# Mutational analysis of a nanobody designed against ClpS

The target was the ATP-dependent Clp protease adapter protein ClpS from Moraxellaceae: MTNTKMHFLPTFKILPMLPCCHLDNDNEQDTDLLLAPELKTEEPQYFAVVLYNDDYTPMGFVVEVLMDCFQMPMVKALEVMLAVHREGRGVAGVYSRDIAETKSWAVNTAARKAGYPLLALVEPC

The starting nanobody, numbered sequentially rather than by an antibody scheme, was: QVQLVESGGGLVQAGGSLRLSCAASGSIFSVLDMGWYRQAPGKQRELVAAITYEGKTNYADSVKGRFTLSRDNAKNTVYLQMNSLKPEDTAVYYCNVEGFGRYWGQGTQVTVSS

Structure prediction before any mutation:
């Protein structure tokens, strides 16, 4: 039993705050067809990798995974970690789907190997 | 930009006391959970005490009741008061953000003679 932990419950939110999460008409040659849904763009979506606060993952572990998995400088990793701590969640980066899933997997795998419940999710922008 | 400097180590006889200091640079010290670690020759570095940014403490069983960790956010410093020292407490002592595994300082040597 430990006495030293973050005291925030995980909060699930879908809040991609970047304008890039809205795909405009990306030069789709759309016509006024009733089948317009089949004419939707195949343009790749962008995805946020979002870390969620918990009461058990040490602050330093979060900083370390941000540096390792997202190649963040230490100062930026500290800022993202503090956002996770204070806001319940923090965006580690925005990527194509495959890259975001790979990075989310890397964070979650490192956390479980270390015995921590830290959660990284991939959320549409 | 965050630097941590350990000090206060030395040679002391068994049963003696030492007070270690960890001075931090940077304004974010008051929001960080901090830990003291030690590494004896040939052993892995181990956490001996941790203090949350609110001031709650936790200790390894091997030091509980003998070591007291405190913090002074106005001075950006954590202190480890080590009482009733034993030869097995001999190690290099390091401070860091709790759970962070890189950018260790030089540490401060504590040697407890019998």
């Amino acid at each position: 039993m430990t006495n030293t932990k973050m005291h925030f419950l995980p909060t699930f939110k879908i809040l991609p705050m970047l304008p890039c999460c809205h795909l405009d008409n990306d030069n789709e040659q759309d016509t006024d067809l009733l089948l317009a849904p089949e004419l939707k763009t195949e343009e790749p979506q962008y995805f946020a990798v979002v870390l969620y606060n918990d009461d058990y993952t040490p602050m330093g572990f979060v900083v370390e995974v941000l540096m390792d998995c997202f190649q963040m400088p230490m100062v930026k990793a500290l800022e993202v970690m503090l956002a996770v701590h204070r806001e319940g969640r923090g965006v580690a980066g925005v990527y194509s789907r495959d890259i975001a899933e790979t990075k989310s997997w890397a964070v979650n795998t490192a956390a479980r190997k270390a015995g921590y419940p830290l959660l990284a999710l991939v959320e549409p922008c | 930009q965050v630097q941590l400097v350990e000090s206060g180590g030395g040679l002391v006889q068994a049963g003696g006391s030492l007070r270690l200091s960890c001075a931090a640079s940077g304004s974010i010290f008051s929001v960080l959970d901090m830990g003291w670690y030690r590494q004896a020759p040939g052993k892995q570095r181990e956490l001996v005490a941790a203090i949350t940014y609110e001031g709650k403490t936790n200790y390894a069983d091997s030091v509980k009741g003998r070591f007291t960790l405190s913090r002074d956010n106005a001075k950006n410093t954590v202190y480890l008061q080590m009482n009733s020292l034993k030869p097995e407490d001999t190690a290099v002592y390091y401070c860091n953000v709790e759970g962070f595994g890189r950018y260790w300082g030089q540490g401060t040597q504590v040697t407890v003679s019998s």

All structures and effects on binding described here were predicted by computation, and none was measured.

## 1. Gly101→Ser/Tyr103→Ile

Both mutations lay in the nanobody's CDR3, where Gly101 made a backbone hydrogen bond to target Glu64 and Tyr103 rested against target Met67 and Met74. The variant came out ahead of the starting design in the prediction and became the template for subsequent mutations.

The pose shifted, and Ile103 had no lasting contact with the target. Ser101 kept the backbone bond and added another hydrogen bond to Glu64. A small hydroxyl side chain suits a carboxylate, which may explain the gain, although neither mutation was tested alone.

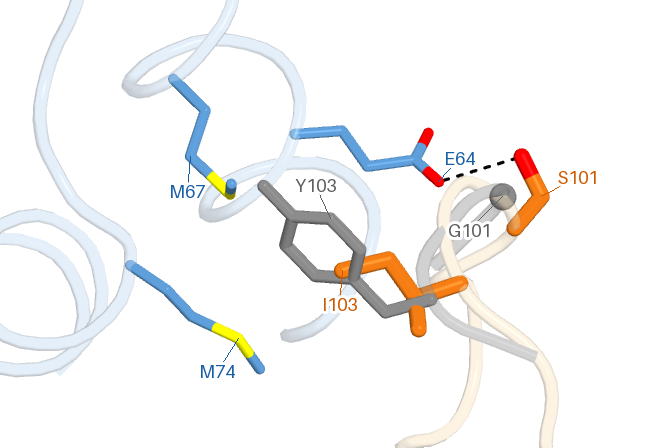
Gly101→Ser/Tyr103→Ile is shown with old side chains in gray, new ones in orange and target Glu64, Met67 and Met74 in blue. The close-ups each come from a single predicted structure, whose polar contacts are dashed; a bond that most other predictions lack is treated as absent in the text.

## 2. Asp33→Trp/Ser101→Tyr

In the template, Asp33 of CDR1 lay against target Met59, and Ser101 of CDR3 hydrogen-bonded to target Glu64. Predicted affinity decreased sharply with the two aromatic replacements.

The nanobody could not be placed reliably on the target. Either ring may have crowded the interface, and tyrosine probably could not reproduce the short reach of serine to Glu64.

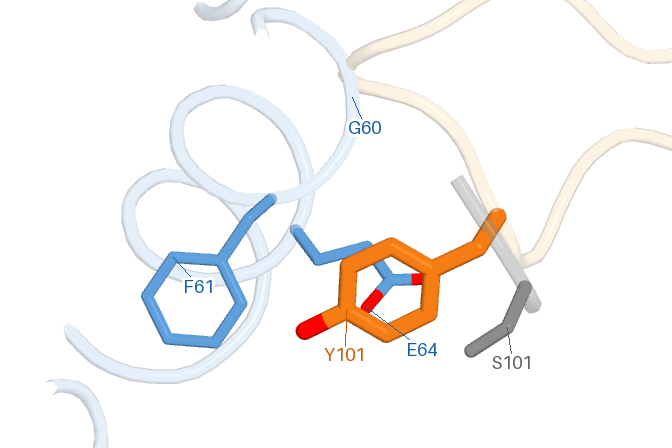
Ser101→Tyr is overlaid on the template's pose beside target Gly60, Phe61 and Glu64.

## 3. Leu32→Asn/Gly99→Ser

Leu32 of CDR1 grazed target Met59, Leu78 and Met81, while Gly99 of CDR3 shared a backbone-to-backbone hydrogen bond with target Phe61. This variant came out far behind in the prediction.

No dependable pose emerged. Asparagine is a poor match for a nonpolar patch, and even a small side chain at position 99 may have obstructed the close approach of the two backbones.

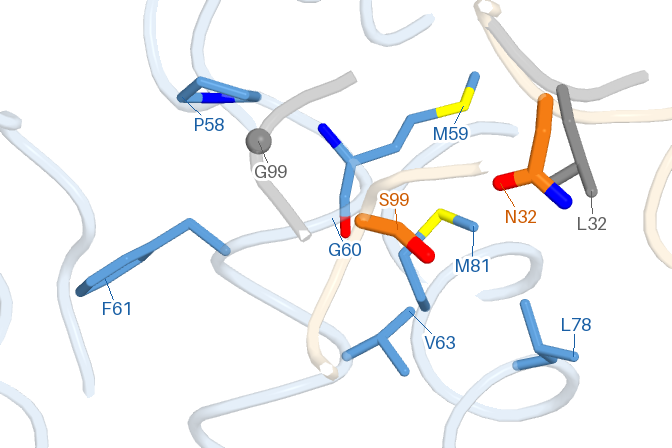
Leu32→Asn/Gly99→Ser is overlaid on the template's pose near target Met59, Phe61, Leu78 and Met81.

## 4. Asp33→Lys/Gly99→Leu

This pair reversed the charge of nanobody Asp33, which touched target Met59, and added a branched side chain at Gly99, the backbone partner of target Phe61. Computed binding went down steeply.

The placement was too uncertain to assign contacts. Leucine may not have fitted where glycine had been, but the charge reversal could also have been responsible.

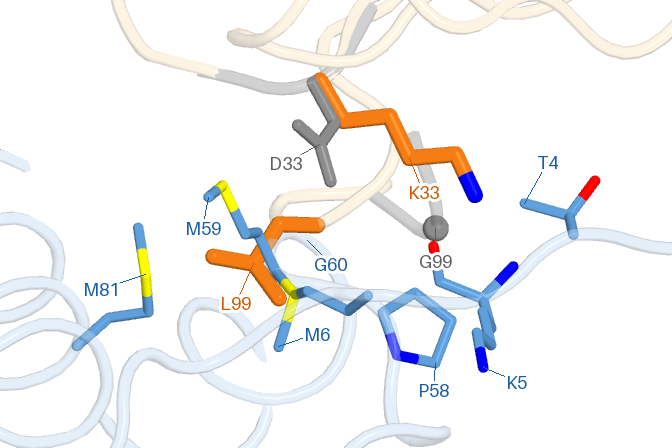
Asp33→Lys/Gly99→Leu is superimposed on the template's pose with target Pro58, Met59, Gly60 and Met81.

## 5. Ala50→Met/Gly99→Val

Ala50 of CDR2 had no consistent target contact, whereas Gly99 of CDR3 was hydrogen-bonded to the main chain of target Phe61. By the score, the variant was far inferior to the template.

It yielded no credible complex. The valine was the likelier cause, since it replaced a contacting residue and β-branching restricts the backbone conformations that glycine allows. An effect of Met50 on the nanobody itself was not excluded.

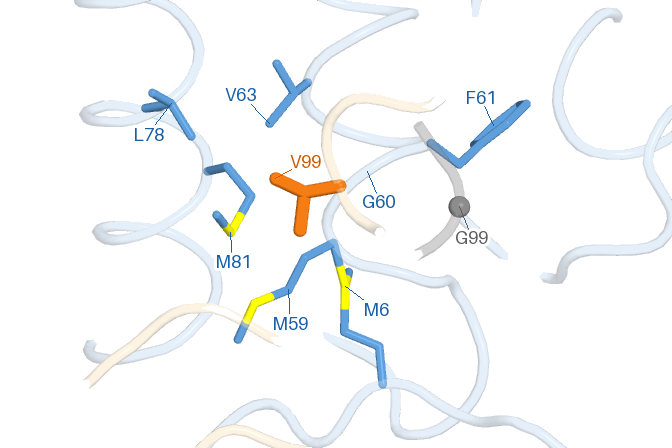
Gly99→Val is overlaid on the template's pose near target Met59, Gly60, Phe61 and Val63.

## 6. Asp33→Phe/Glu98→Leu

Two acidic nanobody residues became hydrophobic: Asp33, next to target Met59, and Glu98 of CDR3, whose backbone hydrogen-bonded to that of target Gly60. A large decrease in predicted affinity followed.

Without a trustworthy pose, contacts could not explain the loss. The bulk of Phe33 was one possible cause, but its effect could not be separated from that of Leu98.

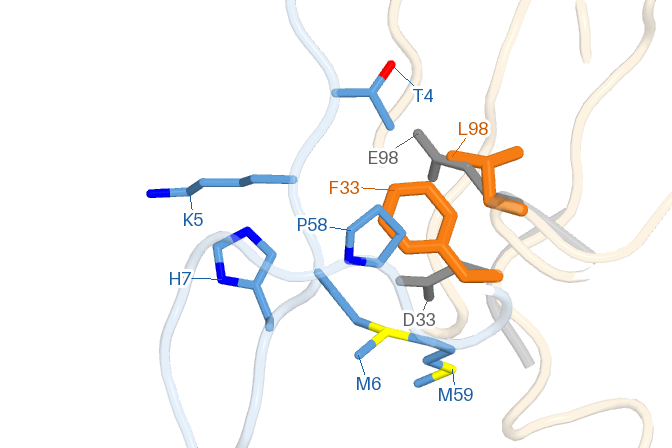
Asp33→Phe/Glu98→Leu is placed on the template's pose with target Lys5, Met6, Pro58 and Met59.

## 7. Gly99→Tyr/Phe100→Leu

These mutations altered adjacent CDR3 residues. Gly99 bonded to the backbone of target Phe61, and Phe100 sat against target Gly60, Val63, Glu64 and Met74. The prediction put the variant far behind the template.

Its position on the target was unresolved. The pair plausibly added bulk where there was little room while removing a ring that had covered helical surface.

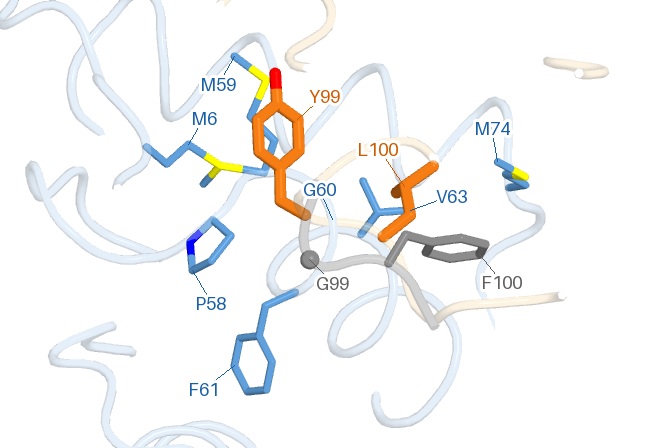
Gly99→Tyr/Phe100→Leu is overlaid on the template's pose beside target Gly60, Phe61, Val63 and Met74.

## 8. Asn58→Val/Gly99→Ile

Asn58 of CDR2 only brushed target Met1 and Asn3, while Gly99 of CDR3 made its main-chain bond to target Phe61. With both replaced, computed binding went down greatly.

No reliable arrangement was found. Because Asn58 was peripheral, the β-branched isoleucine at position 99 was the more probable cause, in line with the valine variant.

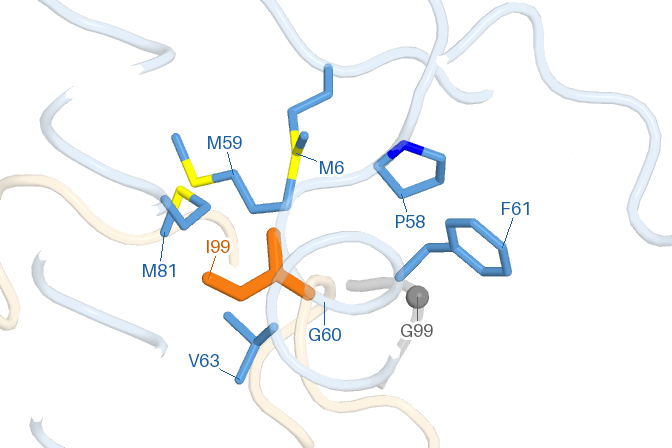
Gly99→Ile is superimposed on the template's pose near target Pro58, Met59, Gly60 and Phe61.

## 9. Phe100→Leu/Arg102→Lys

In CDR3, Phe100 contacted target Gly60, Val63, Glu64 and Met74. Arg102 lay against target Glu64, made a backbone hydrogen bond to it, and formed salt bridges with both Glu64 and Asp68. The variant was inferior by the score and was not kept.

In a shifted pose, Leu100 touched only Glu64, and nanobody Asp33 lost its contact with target Met59. Lys102 retained the arginine's interactions except the Glu64 salt bridge. Reduced packing by the smaller leucine was a likely reason, though the lysine may have contributed.

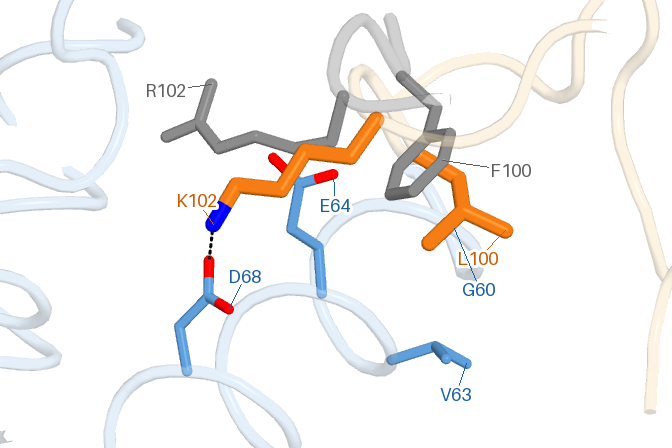
Phe100→Leu/Arg102→Lys is shown with target Gly60, Val63, Glu64 and Asp68, with the template overlaid on the new pose.

## 10. Asp33→Glu/Phe100→Gly

Nanobody Asp33, beside target Met59, was lengthened by a methylene group, and Phe100 was stripped of the side chain that met target Gly60, Val63, Glu64 and Met74. Predicted affinity decreased by a wide margin.

The variant had no well-defined pose. Removing the ring probably cost more nonpolar packing than exchanging it for leucine had, although Glu33 could have added to the loss.

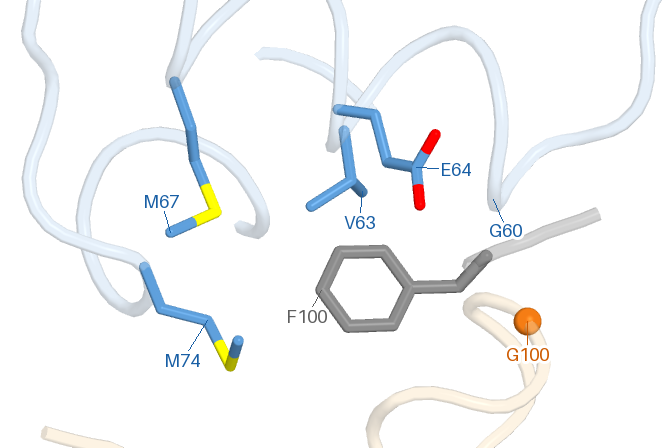
Phe100→Gly is shown with target Gly60, Val63, Glu64, Met67 and Met74.

## 11. Ala50→Lys/Gly99→Arg

Positive charges were introduced at nanobody Ala50, which had no stable target contact, and Gly99, which paired with the backbone of target Phe61. The variant finished far behind in the prediction.

The complex could not be modelled with confidence. Small polar, aliphatic, aromatic and charged replacements of Gly99 had now all accompanied large losses. This suggested a need for glycine itself, although each had come with a second mutation.

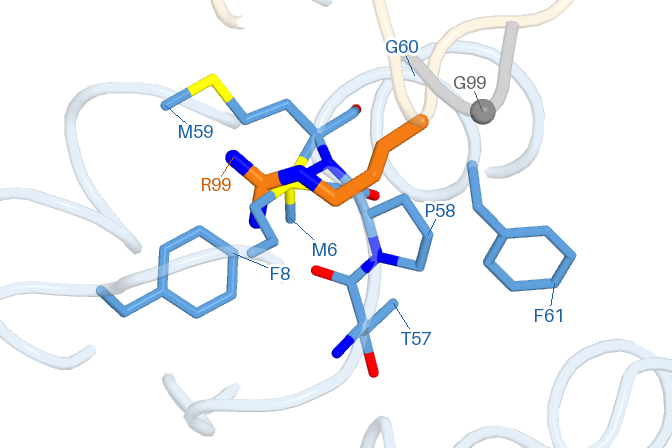
Gly99→Arg is overlaid on the template's pose near target Thr57, Pro58, Met59, Gly60 and Phe61.

## 12. Glu98→Ile

This single CDR3 mutation replaced Glu98, whose backbone hydrogen-bonded to that of target Gly60. Computed binding went up, and the variant became the template.

Ile98 made only glancing contact with target Pro58, Gly60 and Phe61, and the pose moved. Nanobody Val2, Leu32 and Arg102 gained packing against target Met74, Leu78 and Asp68, respectively. Nanobody Asp33 parted from target Met59, and Tyr53 lost its hydrogen bond and packing with target His85. The benefit therefore seemed to arise from a reseating of the interface more than from the isoleucine's own contacts.

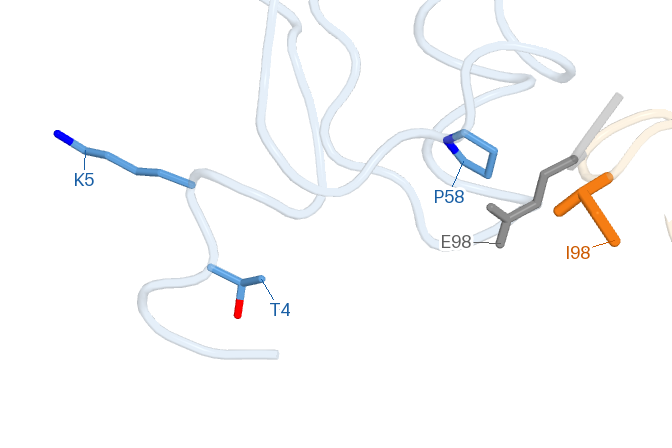
Glu98→Ile is shown with target Thr4, Lys5 and Pro58.

## 13. Arg102→Lys/Ile103→Arg

In the new template's CDR3, Arg102 made a backbone hydrogen bond to target Glu64 and both packed and formed a salt bridge with target Asp68. Ile103 skimmed target Glu64 and Met67. Predicted affinity increased greatly, and both mutations were carried into the template.

Lys102 kept the backbone bond and the Asp68 salt bridge while leaning on Glu64. Arg103 formed salt bridges with both acids and lay against Met67. Its long, positively charged side chain probably suited a helix that presents carboxylates beside a methionine. These contacts pointed to Arg103, but its share of the gain was not isolated.

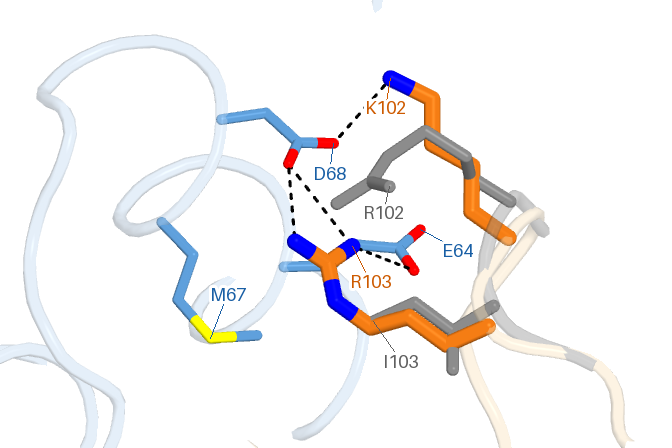
Arg102→Lys/Ile103→Arg is shown with target Glu64, Met67 and Asp68, with the preceding template overlaid on the new pose.

## 14. Tyr53→Ala

Tyr53 of CDR2, which no longer had a persistent target contact, was shortened to alanine. Computed binding was essentially unchanged, and the template kept its tyrosine.

Ala53 likewise had no regular partner. The ring appeared dispensable in this pose, even though it had touched target Met59 and His85 in the starting design.

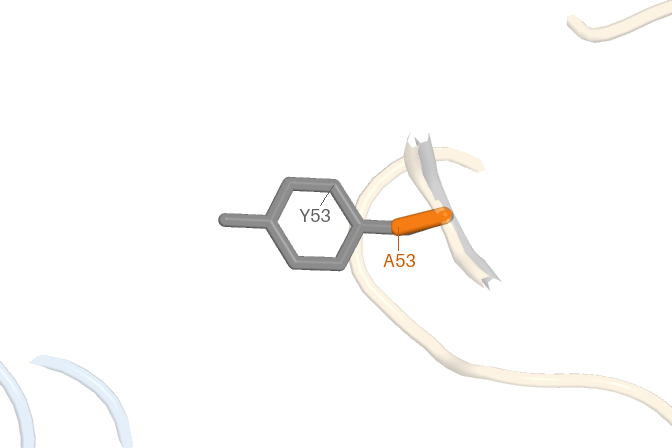
Tyr53→Ala is shown with the template overlaid on the new pose and no target residue near enough to draw.

## 15. Leu32→Phe/Arg103→Tyr

Leu32 of CDR1 rested on target Met59 and Leu78, while Arg103 of CDR3 paired with target Glu64 and Asp68 and touched Met67. The variant was far inferior by the score.

Phe32 contacted target Gly60, Val63 and Leu78, and Tyr103 merely lay against Glu64. Elsewhere, nanobody Ile98 gained packing with target Pro58, and Phe100 lost it with target Met67. The added nonpolar contacts probably failed to offset the missing salt bridges, though the larger Phe32 may also have disturbed the fit.

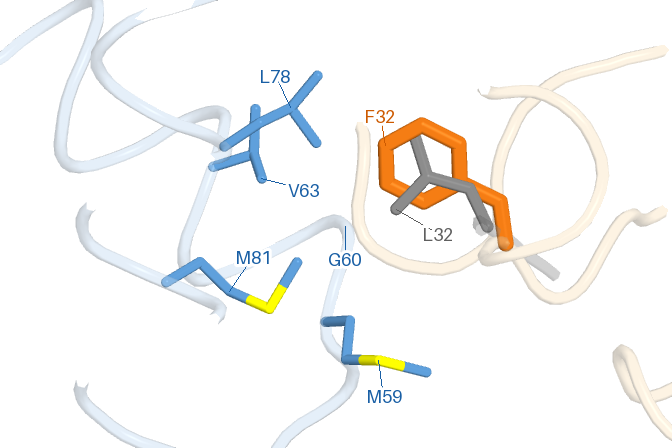
Leu32→Phe is shown with target Met59, Gly60, Val63, Leu78 and Met81.

## 16. Asp33→Leu

Leucine replaced Asp33 of CDR1, which had no sustained target contact in this template. Predicted affinity decreased sharply.

No convincing pose remained, so contacts did not explain the result. Here the loss could be assigned to position 33 alone. Aspartate might support the conformation of the binding loops, which would also fit the losses in variants carrying Trp, Lys, Phe or Glu there.

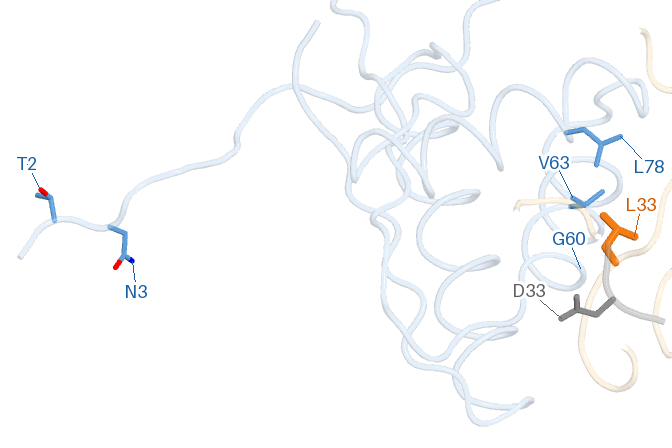
Asp33→Leu is shown with target Thr2, Asn3, Gly60, Val63 and Leu78.

## 17. Ile28→Met/Asp33→Leu

Both mutations fell in CDR1, where Ile28 nestled against target Met74 and Leu78 and Asp33 lacked a regular target partner. The variant came out far behind in the prediction, leaving the template unchanged.

Its placement was again uncertain. Because Asp33→Leu alone had caused a large loss, the result said little about methionine at position 28.

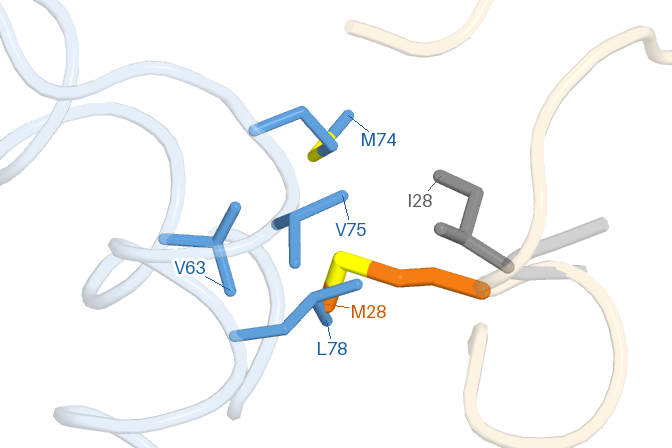
Ile28→Met is overlaid on the template's pose beside target Val63, Met74, Val75 and Leu78.

## Best design and what the predictions favored

The best design was variant 13, which carried Glu98→Ile/Gly101→Ser/Arg102→Lys/Tyr103→Arg relative to the start. It was far superior to the starting nanobody by the score, and its interface was predicted with confidence.

Its sequence was: QVQLVESGGGLVQAGGSLRLSCAASGSIFSVLDMGWYRQAPGKQRELVAAITYEGKTNYADSVKGRFTLSRDNAKNTVYLQMNSLKPEDTAVYYCNVIGFSKRWGQGTQVTVSS

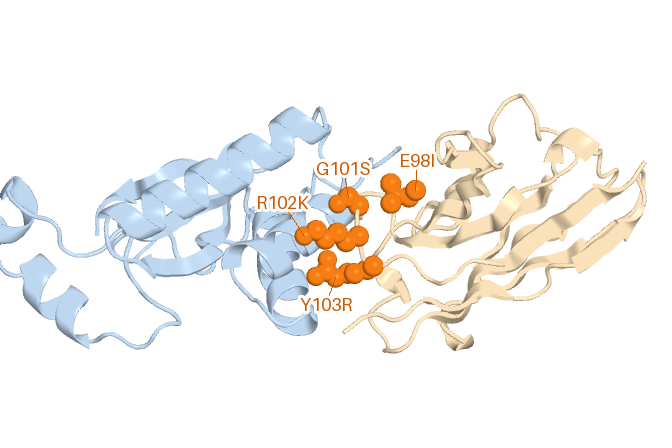
The whole final complex is shown with the target in pale blue, the nanobody in pale orange and side chains that differ from the start as orange spheres.

The predictions favored a CDR3 that complemented the target's acidic pair, Glu64 and Asp68. In the best design, this meant a small hydrogen-bonding serine at nanobody position 101 and long, positively charged side chains at 102 and 103. Nonpolar packing surrounded these interactions. The nanobody's aromatic Phe100 covered target Gly60, Val63, Glu64 and Met67, while its aliphatic Val2, Ile28 and Leu32 together met target Met59, Met74 and Leu78. Isoleucine was preferred over glutamate at position 98, apparently through its effect on the pose, whereas the ring of Tyr53 mattered little.

The predictions also favored keeping nanobody Gly99 and Asp33, even though the aspartate had no lasting target contact in the best design. They disfavored leucine at position 33 and, on the less direct evidence of paired mutations, every tested side chain at 99, smaller residues at 100, asparagine or phenylalanine at 32, and tyrosine at 101 or 103.